Client: What is the target, and how does the starting design sit on it?

Consultant: The target is CRISPR-associated endonuclease Cas2 from Acidithiobacillaceae: MSRLWMICYDINDSRRRRAIEQELQRYGDRVQKSVFECLLNPEQLRALRTNLLLFLDQEHDSIRYYPLCKRCQDKVCWQGIGNRPDTAEWHIM

The starting design is a 75-residue minibinder: NEEETEEEVDRQYPLVMMLFKIAMEALKKGPKEARKVKEAYKEMLKAAEKSGEGLSLIRLGLRNLIRILEEELAQ

This is the structural model for those sequences.
Amino acid sequence: MSRLWMICYDINDSRRRRAIEQELQRYGDRVQKSVFECLLNPEQLRALRTNLLLFLDQEHDSIRYYPLCKRCQDKVCWQGIGNRPDTAEWHIM
Amino acid sequence: NEEETEEEVDRQYPLVMMLFKIAMEALKKGPKEARKVKEAYKEMLKAAEKSGEGLSLIRLGLRNLIRILEEELAQ
Repeated sequence: MSRLWMICYDINDSRRRRAIEQELQRYGDRVQKSVFECLLNPEQLRALRTNLLLFLDQEHDSIRYYPLCKRCQDKVCWQGIGNRPDTAEWHIM
Repeated sequence: NEEETEEEVDRQYPLVMMLFKIAMEALKKGPKEARKVKEAYKEMLKAAEKSGEGLSLIRLGLRNLIRILEEELAQ
């Protein structure tokens, strides 16, 4: 039931950005400055989206959520520093 | 400065999460309780609007929670 999500954000204030990143770190790993990869079931996704909304300025900020199907996550490539997506279920503690 | 920002977030984050939990519990109890919390949060926001940067996340959280409560009550 869990799926890997790529979550990308554009947050223009340091306080809001820090709060949003604190929440994202509970669910997954930072893979770029403003990109996290999170393994989430539907309940966790709903909770995460609601919690992030609390710290979002809807006039100035944006967050995008991209689901990665299993076939797509196995094909992720990278150059430079990085690793393949982490799909371990224990990551959410 | 960066240290001051970190302290502001660390202090405010758990308060916003507490306000969220209170709002969600009120929604579970029904529209009457949810309206009471919404009106209380509106008064808290008015009081916080005259405060400085130390309450910026709390003001944002209150605005977003009031909007959430309004949307849920309209259903």

All structures and binding outcomes here are computer predictions, not measurements. The binder lays helices 1 and 3 against a mostly helical surface. Its E6, E8 and E53 form salt bridges with the target's R15 and R18, while V16, M17, F20, L60, L65 and I68 surround the target's hydrophobic L53, L54 and F55. Each round is compared with the best design so far, the template.

Client: What happens in round 1, with P14D and I68M?

Consultant: The pair is predicted to improve binding and becomes the template. On helix 3, I68 touches only the target's L53, whereas the longer M68 also reaches T50 and L54. Position 14 has no stable contact either way, though removing proline may steady helix 1. Neither mutation can be credited alone.

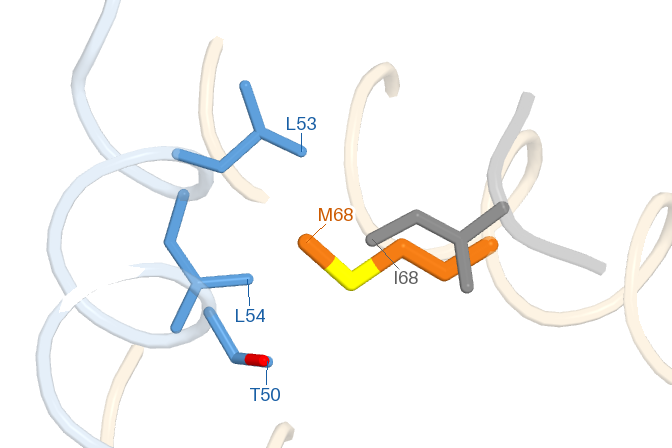
I68M by the target's T50, L53 and L54, with the old side chain gray, the new orange and target residues blue. Here and below, any dashes link polar atoms that lie close in one sampled model; the text follows the consensus of the predictions, so the two can differ.

Client: And D10A with F20L in round 2?

Consultant: Together they are expected to reduce affinity, so both are dropped. Alanine gives up D10's salt bridge to the target's R18 and hydrogen bond to its Q22, while L20 still lies against the target's T50 and L54. The lost polar contacts are a plausible cause, but not an isolated one.

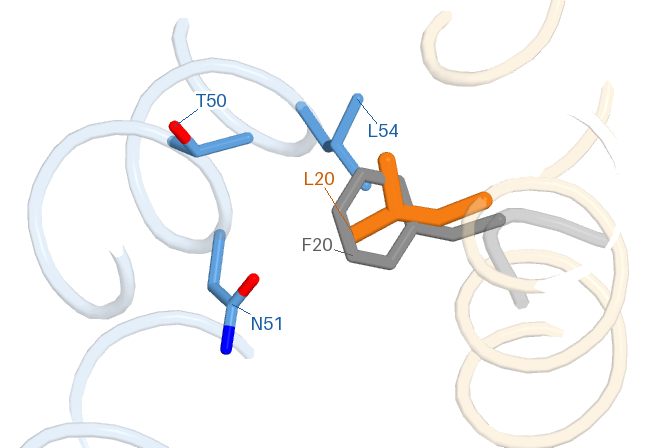
F20L beside the target's T50, N51 and L54.

Client: What does Y13R do in round 3?

Consultant: Predicted binding is about the same, and the template stands. Arginine keeps tyrosine's contacts with the target's A19, Q22 and F55 and turns the hydrogen bond to E23 into a salt bridge. Repulsion from the target's nearby R26 may offset that gain.

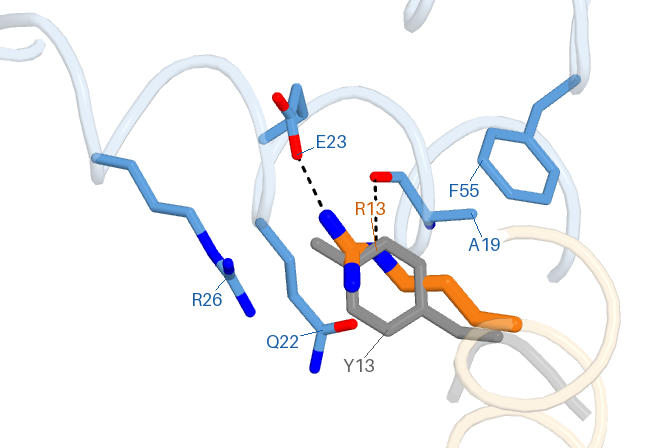
Y13R among the target's A19, Q22, E23, R26 and F55.

Client: Round 4 combines E6D and A23M?

Consultant: Yes, and expected affinity hardly moves, so neither is kept. D6 preserves the salt bridge to the target's R18, and the binder's position 23 makes no lasting contact as alanine or methionine.

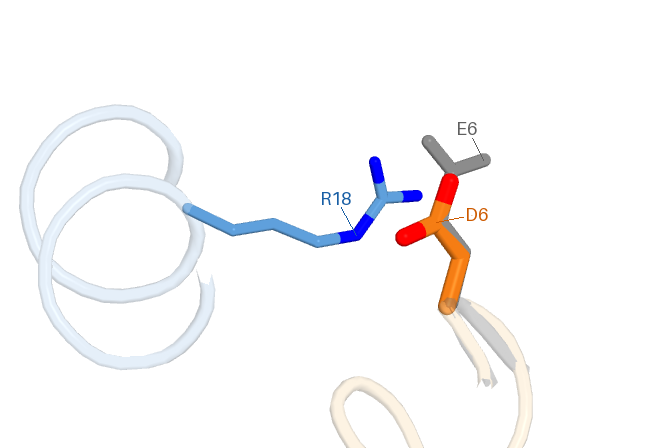
E6D next to the target's R18.

Client: What about E6D alone, in round 5?

Consultant: It leaves predicted binding essentially unchanged, and E6 stays. Either acid pairs with the target's R18, suggesting that exact length matters little here.

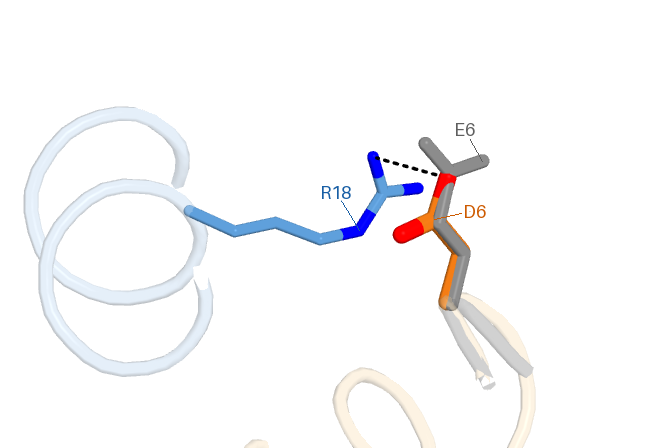
E6D and the target's R18.

Client: And E2D in round 6?

Consultant: No real change in affinity is expected, so the template holds. This residue sits in the binder's opening loop, without persistent target contact in either form.

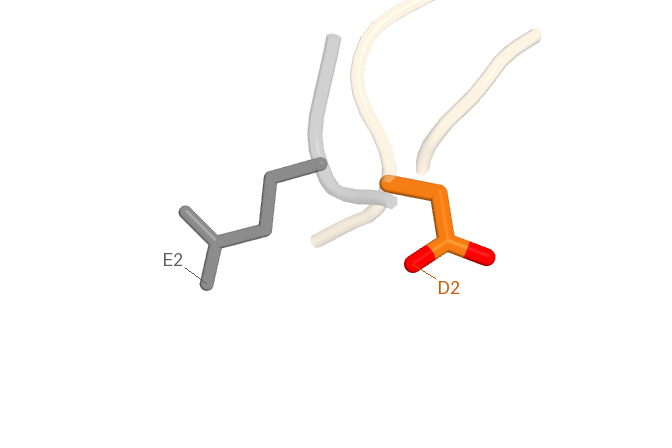
E2D, with no target residue near enough to draw.

Client: How does L57V fare in round 7?

Consultant: It is predicted to bind about as well, and is not adopted. On helix 3, leucine rests against the target's R15, R16 and A19, and valine against R15 and F55. Arginine's stem is nonpolar, which probably suits both.

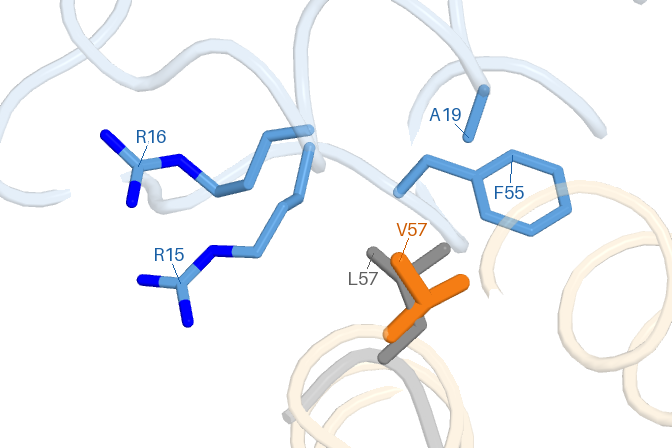
L57V near the target's R15, R16, A19 and F55.

Client: What of L60F with L65R in round 8?

Consultant: That combination is predicted to impair binding and is set aside. F60 retains leucine's contacts with the target's R16, F55 and L56 and adds D57. R65, however, only grazes the target's L54, which L65 covers, and it brings charge to a hydrophobic patch.

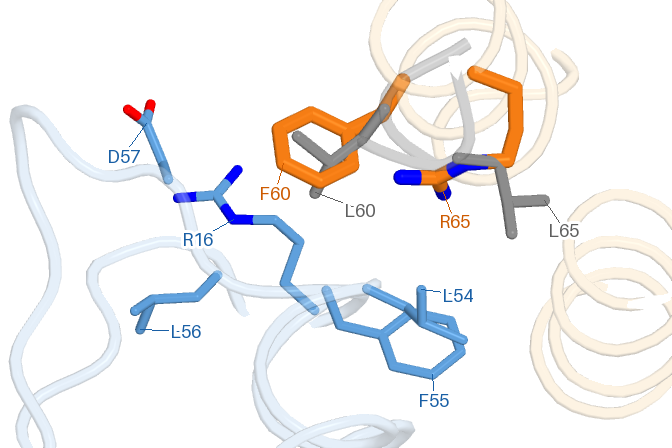
L60F and L65R by the target's R16, L54, F55, L56 and D57.

Client: And L60F by itself, in round 9?

Consultant: Expected affinity stays level, so L60 remains. The ring adds contacts with the target's L54 and D57 to no evident benefit. That points to L65R as the likely liability in round 8.

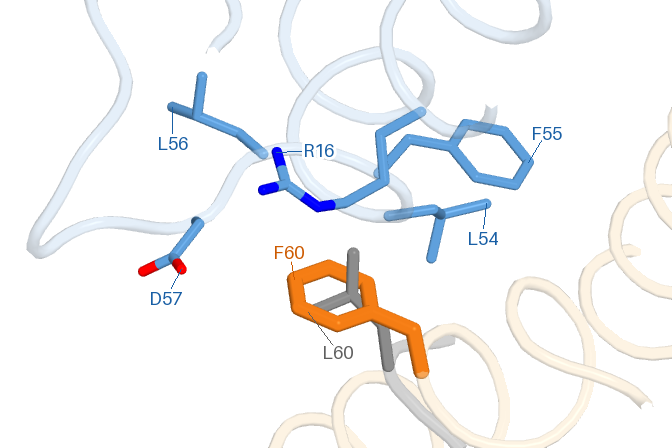
L60F among the target's R16, L54, F55, L56 and D57.

Client: What does round 10's N64V do?

Consultant: It is expected to reduce affinity, and N64 stays. Asparagine hydrogen-bonds to the backbone of the target's L53, L54 and L56, where a helix ends and a loop begins. Valine still touches that L54 but cannot make those bonds, which likely explains the loss.

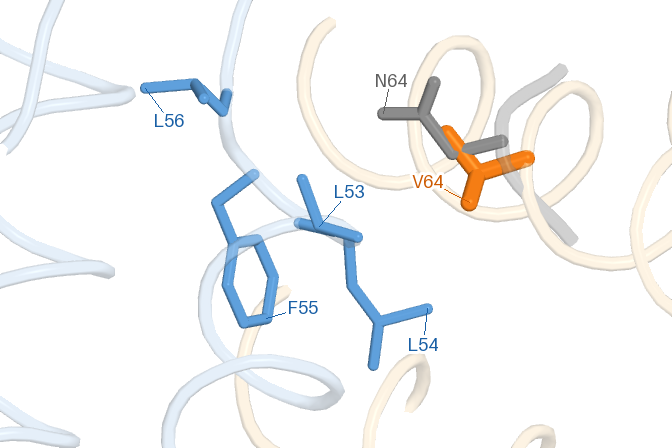
N64V beside the target's L53, L54, F55 and L56.

Client: And M17Y in round 11?

Consultant: This mutation is predicted to impair binding and is discarded. Methionine lies against the target's E23 and F55; tyrosine instead touches and hydrogen-bonds to its R26. The new bond apparently does not repay leaving F55.

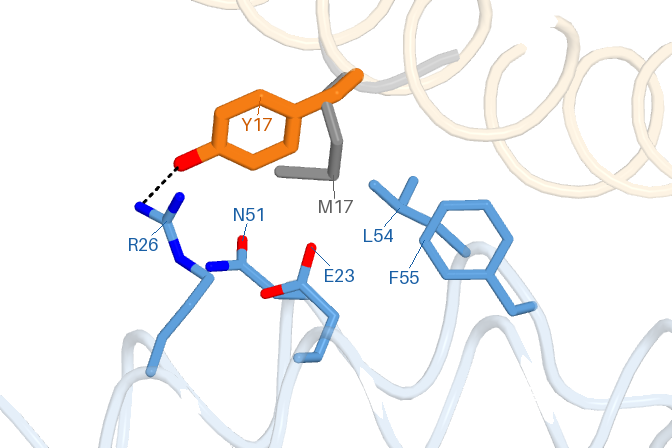
M17Y with the target's E23, R26, N51, L54 and F55.

Client: How about V16M in round 12?

Consultant: Binding is predicted to be much the same, so valine stays. Both side chains cover the target's L54 and F55, and the extra length finds no new partner.

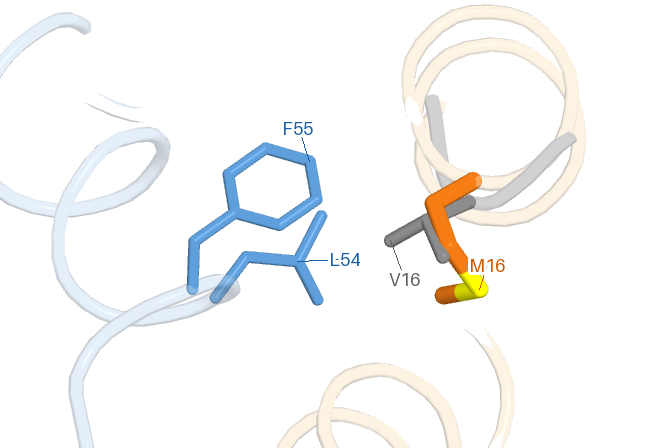
V16M against the target's L54 and F55.

Client: Round 13 is F20G. What happens?

Consultant: It is expected to enhance affinity, and joins P14D and I68M in the template. Phenylalanine presses on the target's T50 and L54, while glycine scarcely reaches L54, and the binder's M17 picks up the target's N51. The contacts don't explain the gain, since that N51 contact also appears in neutral and poorer variants.

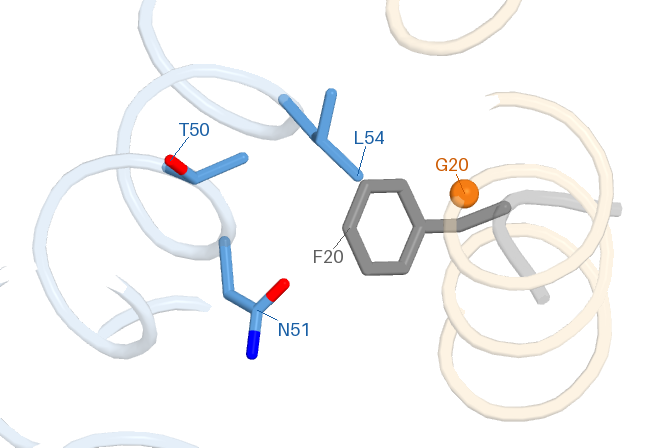
F20G near the target's T50, N51 and L54.

Client: What about L57Q in round 14?

Consultant: It is predicted to impair binding sharply, so L57 stays. Leucine lies along the target's R15 and R16, but polar glutamine merely brushes R16. The binder's E4 also loses the template's salt bridge to the target's R15, and E6 its packing on R18, suggesting a wider shift.

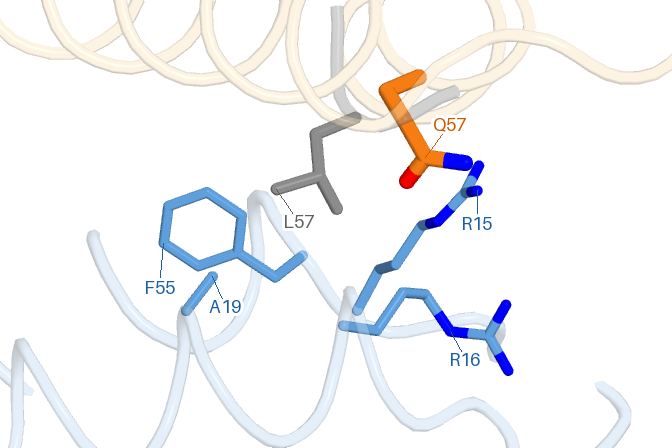
L57Q by the target's R15, R16, A19 and F55.

Client: And L57Y in round 15?

Consultant: Tyrosine is expected to reduce affinity greatly and is not kept. It still touches the target's R15 and R16, yet the same E4 and E6 contacts disappear. Since valine was tolerated on the earlier template, this site seems to prefer a compact aliphatic side chain.

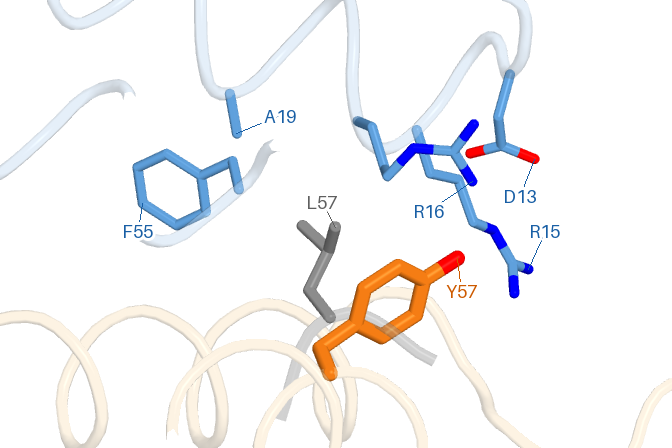
L57Y among the target's D13, R15, R16, A19 and F55.

Client: What do G61M and M68I do in round 16?

Consultant: They are predicted to impair binding severely, and the template stands. Position 61 hardly meets the target's L54 as glycine or methionine, while position 68 trades the target's T50 for L53. Added bulk at 61 or shorter reach at 68 could be responsible.

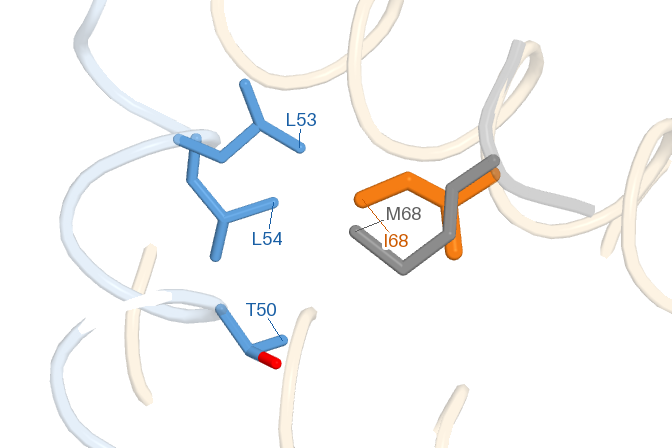
M68I beside the target's T50, L53 and L54.

Client: And D10S with M68T in round 17?

Consultant: The pair is expected to reduce affinity substantially, so both are dropped. Serine loses D10's salt bridge to the target's R18, and threonine leaves the target's T50 and only skims L53. Either loss may matter.

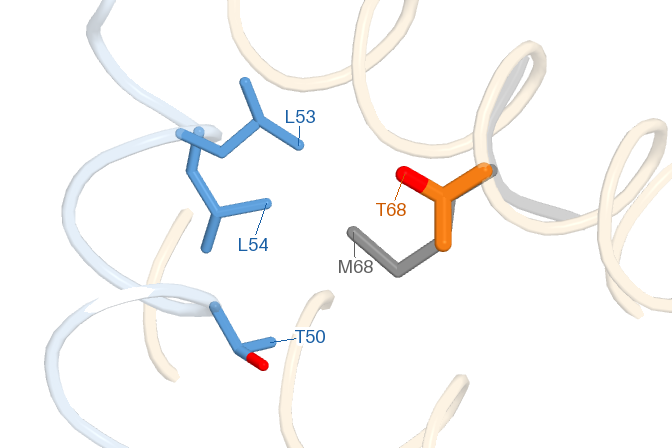
M68T near the target's T50, L53 and L54.

Client: Which design comes out best overall?

Consultant: The round 13 template, carrying P14D, F20G and I68M, has a confidently modelled interface and is predicted to bind far better than the start: NEEETEEEVDRQYDLVMMLGKIAMEALKKGPKEARKVKEAYKEMLKAAEKSGEGLSLIRLGLRNLIRMLEEELAQ

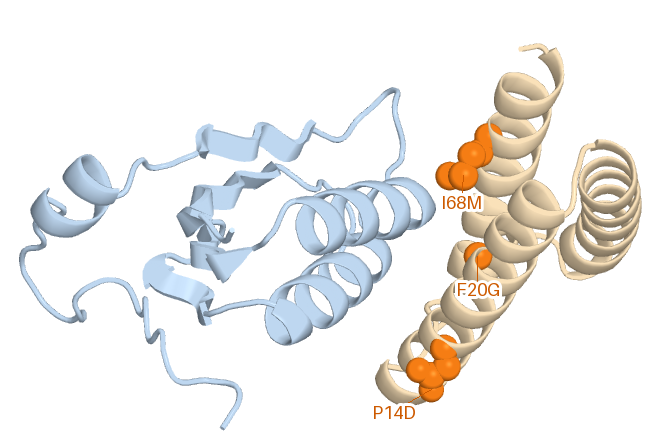
The final complex, with the target pale blue, the binder pale orange and side chains that differ from the start as orange spheres.

Client: So what does this target want from a binder?

Consultant: The predictions favor acids at binder positions 4, 6 and 10, facing the target's R15 and R18, and hydrophobic residues at 16, 17, 60 and 65 around its L54 and F55. They favor leucine or valine at 57, by the target's arginine stems, and asparagine at 64 to bond with the target's backbone. Position 13 accepts tyrosine or arginine toward the target's E23, and glycine beats phenylalanine at 20. Methionine looks preferable at 68, although it, like D10, only changes alongside other mutations.

They argue against glutamine or tyrosine at 57, tyrosine at 17, valine at 64 and probably arginine at 65. Extra contacts alone do not ensure better predicted binding.